# A minibinder for the DjlA N-terminal domain

A tryptophan, with its broad indole ring, stands near the start of our target, a co-chaperone DjlA N-terminal domain-containing protein from Hyphomicrobiales. Every structure and outcome here is a model's prediction, untested by experiment.

Target sequence: MSLWTKLVNFVEGVDEETQLKDLHEEELRIASAALLINAGSIDGNFDPNEKHKVKALLQRRFDLSSDELKRLFQDASAEERDAVDLYRFTKVLCRELDQDGRKRIVEMLWEVVMADGVVDEFESNLVWRVAELIGVSTRDRVILRKMVEARLAN

Starting binder: GPSPKYPGRPPVTLILELIFAVRRAGSGEKDHIREAIRVAEAVEQFPRYRDDARKLIAALRRKLAQ

Computed backbone of the complex, before any changes:
């Protein structure tokens, strides 16, 4: 079911409880993708290896095609995503998600980067940058990482 | 020649703003519904989702009339 069908069904009240849950899941997925893109933009420069890693994370979590990811990064320039848009996005996101929602995003990102069993320094730094953007404490970042590690170990 | 842009797609951040605005419109509060319409109209400017945005705007306007 497309995002747009979910939005229309929610507005029309069709199975509202199910549509609210589905919409929340899509919200978290899109927030995670936007946060990863913005984390790369804060420094103003991704090298080609870093762009590849971000694309891989977006592809693993959001089921985006390689062509869609390529277009997103080809269209992006630091000048076109000015600091005002980034600041506005972060304020809106922090206003709309409570602390548990923000922690859930960080937890999901740890799950994604740990899926292959090894977290490299770049992937760890991305999770830390996202956590900083959405106001998750350094203590909680460490706790959430350990929780995910324990879950994957059984 | 120059690389094609993806001029048909709204920014991902605008899509997220739309989702939040639509969720708030679920309250039935008229100001929330009007805000969701304004954000959907911004998305409508991008060809990729123009027809989808129009359907959503129509649904929101029906809800506003309730």
């Amino acid at each position: 079911m497309s995002l747009w069908t979910k939005l229309v069904n929610f507005v029309e009240g069709v199975d509202e409880e199910t549509q609210l849950k589905d919409l929340h899941e899509e919200e978290l997925r899109i927030a995670s993708a936007a946060l990863l893109i913005n984390a790369g933009s804060i420094d103003g420069n991704f090298d080609p290896n870093e762009k590849h890693k971000v694309k891989a994370l977006l592809q693993r979590r959001f089921d985006l095609s390689s062509d869609e990811l390529k277009r997103l990064f080809q269209d992006a320039s630091a000048e076109e995503r000015d600091a005002v848009d980034l600041y506005r996005f972060t304020k809106v996101l922090c206003r709309e998600l409570d602390q548990d929602g923000r922690k859930r995003i960080v937890e999901m990102l740890w799950e994604v980067v740990m899926a292959d069993g090894v977290v490299d320094e770049f992937e760890s730094n991305l999770v830390w940058r996202v956590a900083e953007l959405i106001g998750v404490s350094t203590r909680d970042r460490v706790i959430l990482r350990k929780m995910v590690e324990a879950r994957l170990a059984n | 020649g120059p690389s094609p842009k993806y001029p048909g797609r709204p920014p991902v951040t605008l899509i997220l703003e739309l989702i939040f605005a639509v969720r708030r419109a679920g309250s039935g509060e008229k100001d929330h519904i009007r805000e969701a319409i304004r954000v959907a109209e911004a998305v409508e400017q991008f060809p990729r989702y123009r027809d989808d945005a129009r359907k959503l705007i129509a649904a929101l306007r029906r809800k506003l009339a309730q």

That tryptophan is Trp4. Mutations are always in the binder, and the residues they touch are the target's.

## The leading loop and first helix

Arg9 forms a salt bridge with target Glu68, and Arg23 another with Glu27. What does R9Y+R23K do? Predicted affinity rises, and this mutant becomes the running best. Tyr9 rests against Arg71, while Lys23 keeps the salt bridge, meets Leu20 and hydrogen-bonds to His24. Either mutation could be responsible.

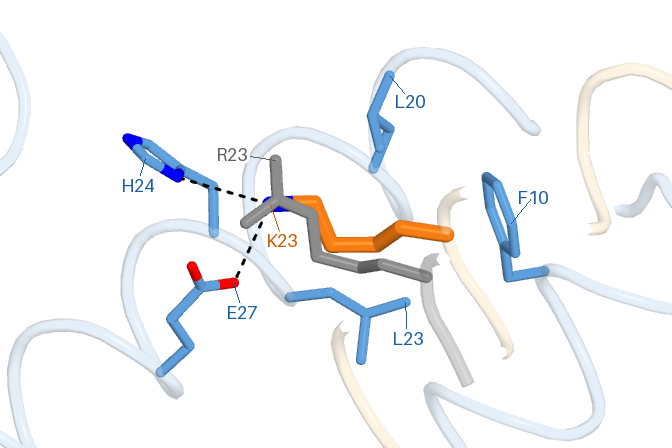
R23K near target Leu20, His24 and Glu27, with the old side chain gray, the new one orange and target residues blue. Only one of the repeated predictions is pictured each time, with dashes for its possible hydrogen bonds; the discussion ignores those that don't recur across predictions.

Lys5 lies against target Glu80, so does K5R matter? Predicted affinity hardly moves, and Lys5 stays. The arginine only grazes Gln74, suggesting that the Glu80 contact contributes little.

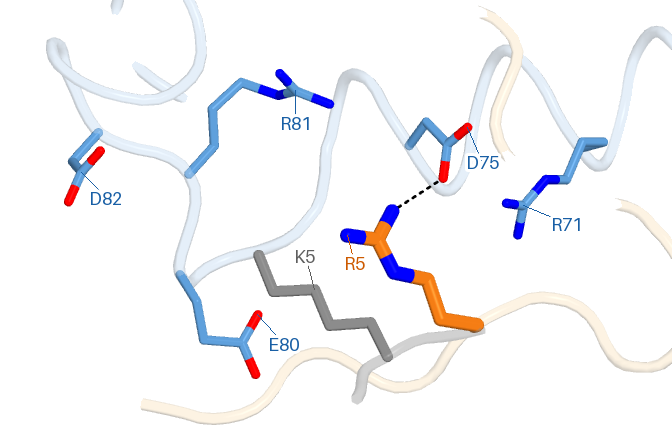
K5R near target Asp75 and Glu80.

Pro10 skims target Arg71 and Asp75, and Thr13 leans on Phe89. How does P10S+T13S fare? It scores level with the running best and is not kept. Both serines touch the target only lightly, and contacts gained and lost nearby may cancel.

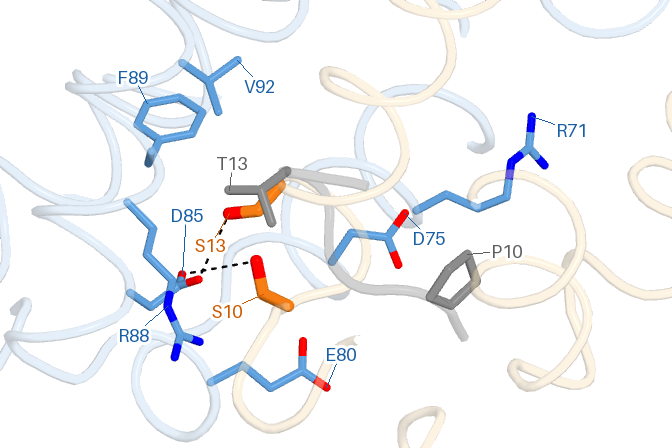
P10S+T13S near target Asp75, Asp85 and Phe89.

What about T13S alone, trimming the side chain that meets target Phe89? Predicted affinity is about the same, so threonine remains. Serine reaches Arg88 and Phe89, so the methyl group seems dispensable.

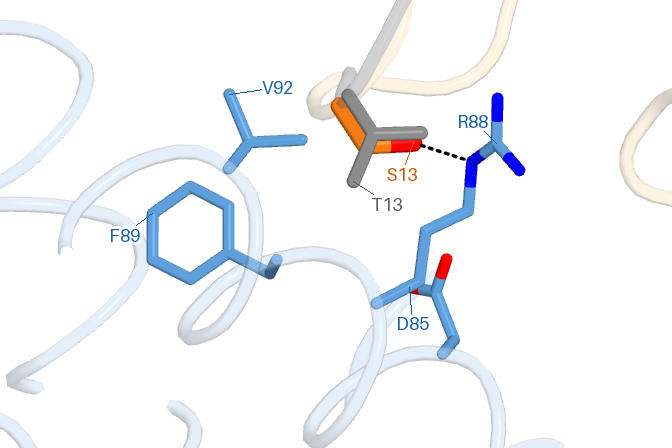
T13S near target Arg88 and Phe89.

## Around the target's first helix

Phe46 has no lasting target contact, and Lys55 just brushes Val8. Will F46Y+K55E register? The prediction is essentially unchanged, and neither is retained. Tyr46 also stays clear, while Glu55 settles against Val8, whose hydrocarbon side chain offers neither charge a partner.

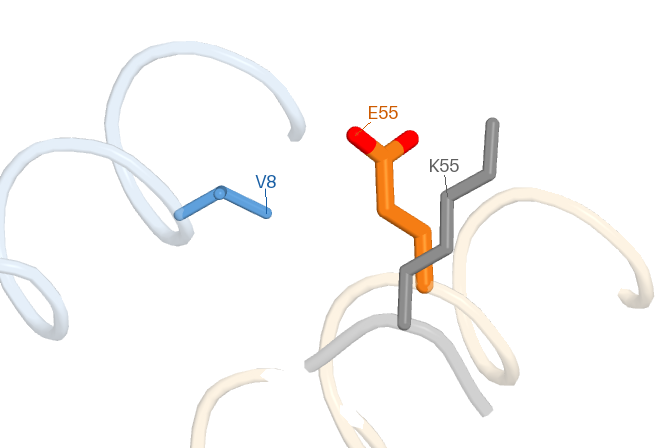
K55E beside target Val8.

Leu18 presses against target Trp4. What happens when L18A shortens it? Predicted affinity rises sharply, giving a new running best. Ala18 makes no consistent contact here, but the pose shifts: binder Val12 meets target Ala76 and forms a backbone-to-backbone hydrogen bond with Asp75. Leucine's bulk may have obstructed this seating.

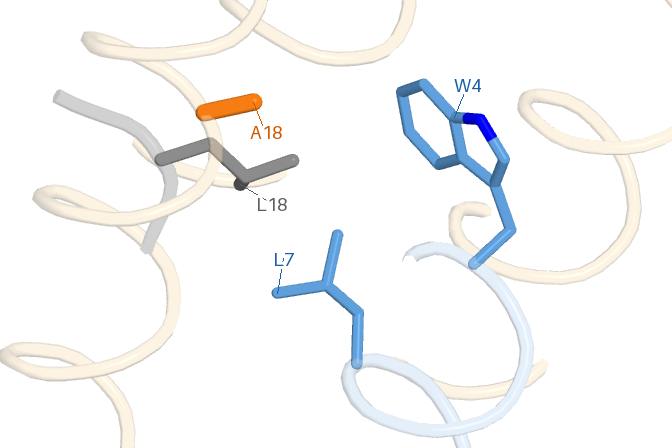
L18A near target Trp4 and Leu7.

## The loop and the start of the first helix

Thr13 now only grazes target Arg88 and Phe89. What does T13S do in this setting? Predicted affinity is higher, and the mutation is carried forward. Ser13 hydrogen-bonds to Glu79, and binder Tyr6 lies against target Gln74 and Ser77. Since the same mutation was neutral earlier, its benefit probably depends on the pose that came with Ala18.

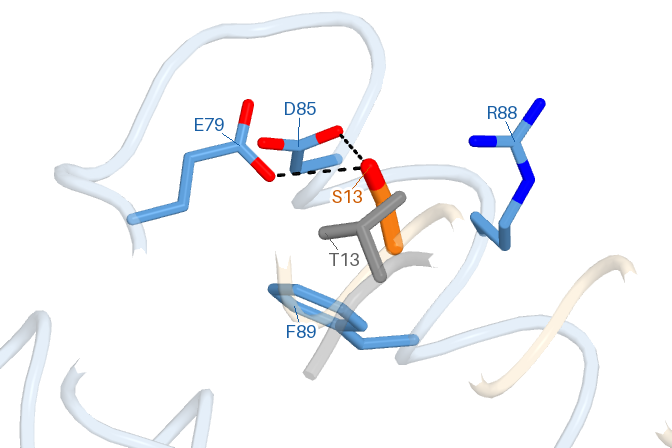
T13S near target Glu79, Arg88 and Phe89.

The backbone of Gly1 hydrogen-bonds to target Glu80. Does G1S make a difference? Predicted affinity holds steady, and glycine stays. Ser1 has no persistent contact, so that terminal bond seems to count for little.

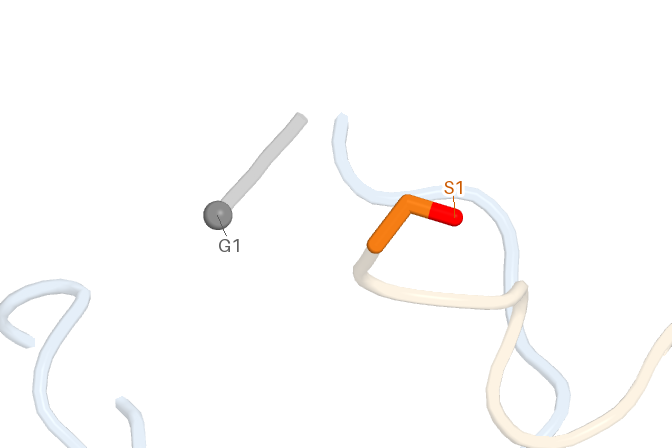
G1S, with the old binder laid onto the new pose and no target residue close enough to draw.

Can Y6R replace the ring lying against target Gln74 and Ser77? Predicted affinity falls steeply. Arg6 finds no stable partner, and binder Tyr9 loses target Ala78. The ring may brace the loop in this pose, although earlier mutants shed its Gln74 contact without penalty.

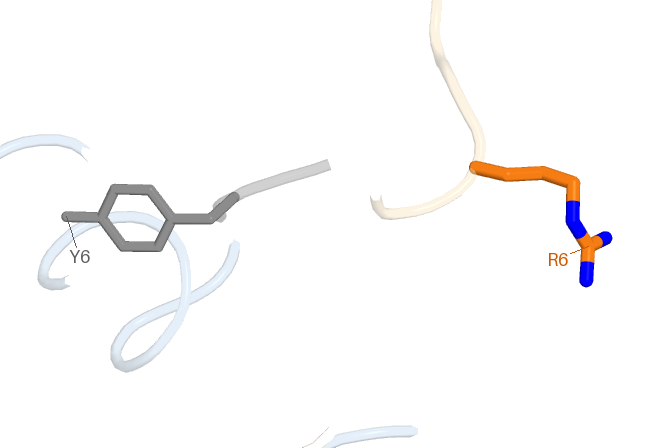
Y6R, with the old binder laid onto the new pose and no target residue within drawing range.

Pro11 makes glancing contact with target Glu79. What follows from P11F? This mutant scores far below the running best. Phe11 reaches Ile37, Asn38 and Glu79, but the pose shifts and binder Tyr6 loses its partners. Proline's rigid backbone or compact shape probably helps position the loop.

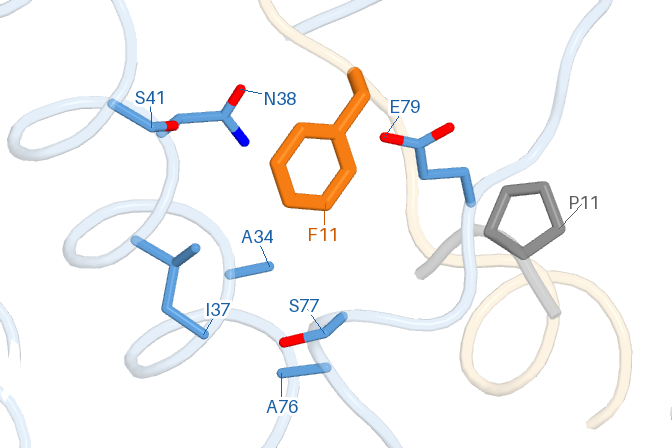
P11F near target Ile37, Asn38 and Glu79, with the old binder laid onto the new pose.

## The helical face

Ala18 now touches target Trp4, and Leu56 covers Trp4, Leu7 and Val8. How does A18K+L56T turn out? Predicted affinity is far lower, and the complex cannot be modelled reliably. A long, charged lysine and a polar threonine may both suit this greasy patch poorly, but their effects cannot be separated.

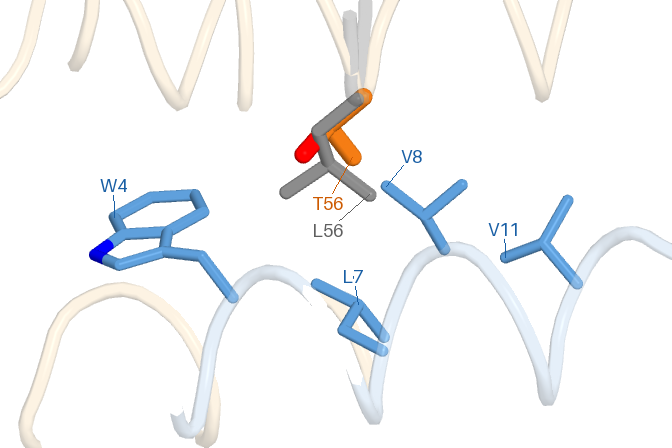
L56T near target Trp4, Leu7 and Val8.

Ile19 nestles among target Leu3, Leu23 and Glu27. Does I19M shift the balance? It scores about the same, leaving isoleucine in place. Methionine keeps those neighbours and adds Leu7 and Glu26, so the site apparently accepts either hydrophobic shape.

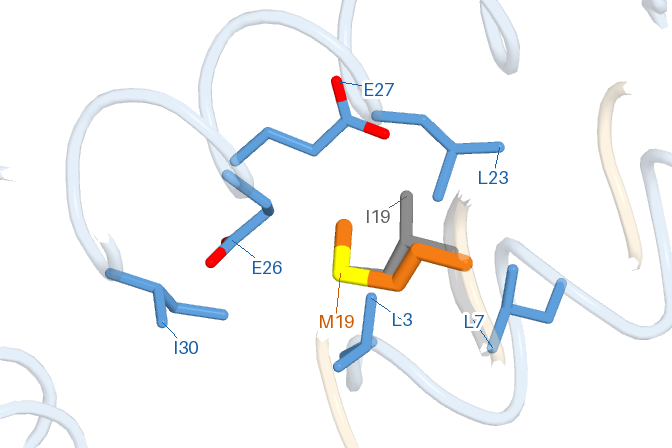
I19M among target Leu3, Leu7, Leu23, Glu26 and Glu27.

Ile15 contacts target Asp75, and Leu60 contacts Val11. What comes of I15H+L60Y? Predicted affinity falls a long way. His15 meets Leu3 and Ile30 and hydrogen-bonds to Trp4, while Tyr60 stays on Val11. Binder Ser13 loses its bond to target Glu79, hinting that one or both rings disturb the fit.

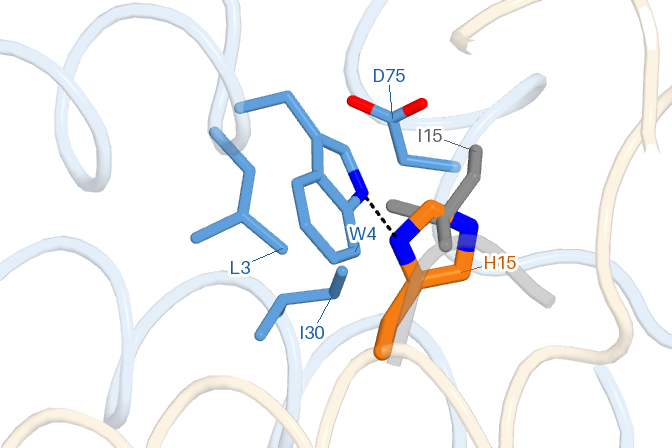
I15H near target Leu3, Trp4, Ile30 and Asp75.

## The binder's N terminus

Gly1 still offers its backbone to target Glu80, so what does the bulkier G1L do? Predicted affinity is little changed, and glycine remains. Like serine, leucine makes no lasting contact, as might be expected of a mobile chain end.

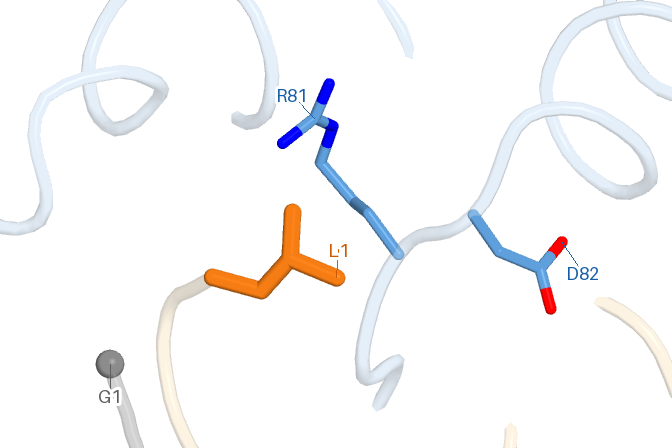
G1L near target Arg81 and Asp82, with the old binder laid onto the new pose.

## Around target Glu27 and Gln74

Lys23 runs along target Leu20 and Leu23, hydrogen-bonds to His24 and pairs with Glu27, though the like-charged Arg95 is close. What does K23L bring? Predicted affinity is much lower. The leucine touches target Phe10 and Leu23 but gives up both polar bonds. Losing the salt bridge is the likelier cause, since the His24 bond vanished harmlessly with K5R.

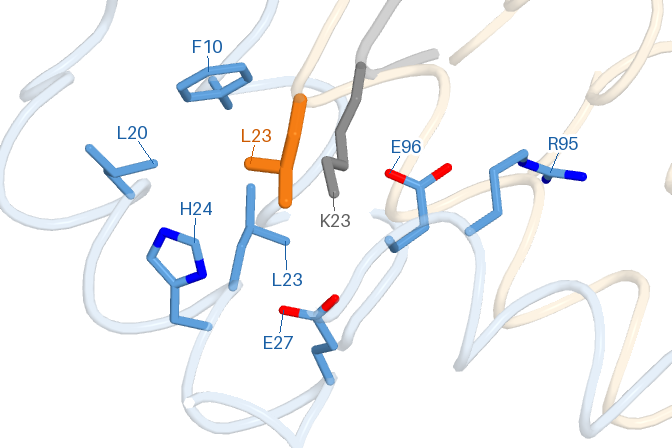
K23L near target Phe10, Leu23, His24 and Glu27.

Phe20 skims target Glu27, and Leu56 spans Trp4, Leu7 and Val8. Where does F20N+L56V land? It scores alongside the running best and is not adopted. Asn20 hydrogen-bonds to Glu27, while Val56 only brushes leucine's partners. A gain may offset a loss, or neither may matter much.

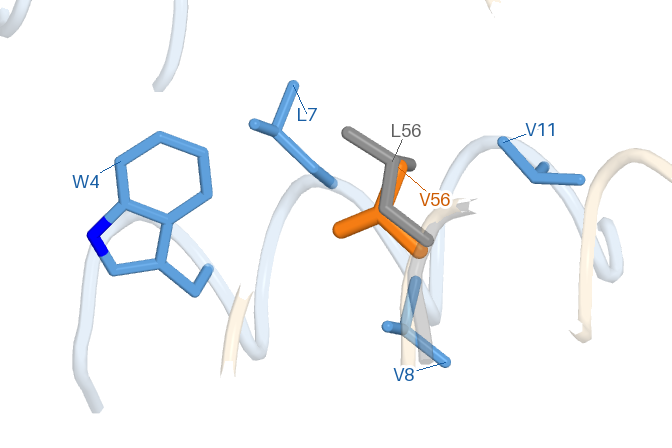
L56V near target Trp4, Leu7 and Val8.

Tyr9 now hydrogen-bonds to target Gln74 and lies across Gln74, Asp75 and Ala78. What is the effect of Y9E? Predicted affinity falls. Glu9 merely grazes Glu79, and binder Tyr6 loses its contacts too. Glutamate lacks the ring's broad surface, and this acidic stretch probably repels it.

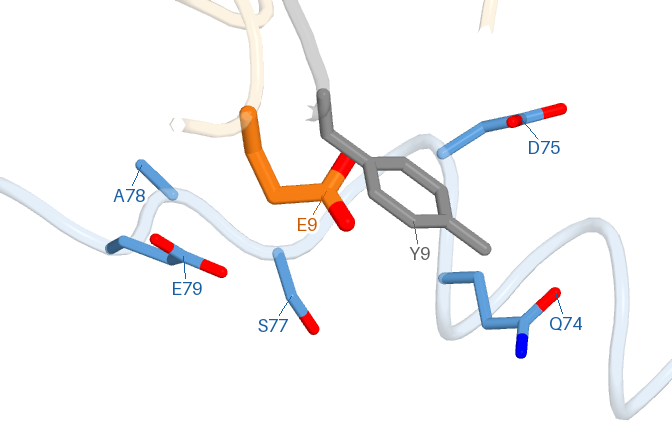
Y9E near target Gln74, Asp75, Ala78 and Glu79.

## What the target asks of a binder

The overall best design carries R9Y+T13S+L18A+R23K. Its predicted affinity is far higher than the starting binder's, and its interface is modelled with confidence.

Final binder: GPSPKYPGYPPVSLILEAIFAVKRAGSGEKDHIREAIRVAEAVEQFPRYRDDARKLIAALRRKLAQ

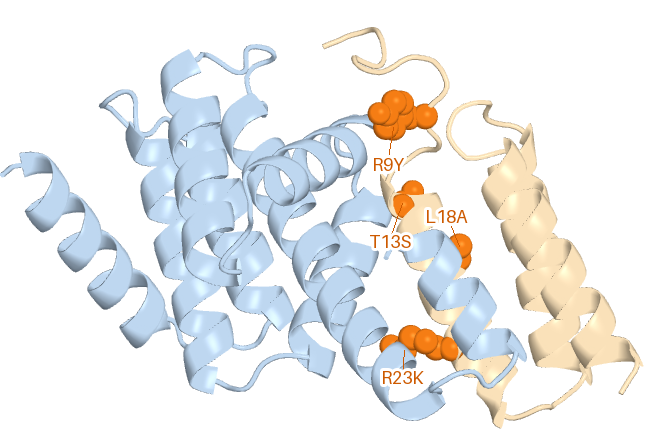
The final complex, with the target pale blue, the binder pale orange and side chains that differ from the start as orange spheres.

The predictions favor a largely hydrophobic face against the target's first helix: a small Ala18 beside Trp4, with binder Val22, Val43, Tyr49, Leu56 and Leu60 covering the stretch from Trp4 to Val11. Binder Leu16 sits against target Ile30, Ala31 and Phe89, while position 19 takes isoleucine or methionine.

Around this core, they favor a positive charge at binder position 23 for target Glu27, serine at 13 for Glu79 once Ala18 is present, tyrosines at 6 and 9 along target Gln74 to Ala78, and proline at 11. Binder positions 1 and 5 appear tolerant.

They argue against bulk at binder positions 11 and 18, leucine at 23, arginine at 6 and glutamate at 9, and against A18K+L56T and I15H+L60Y as pairs. Extra contacts alone do not reliably raise predicted affinity: what seems to count is how the whole binder sits.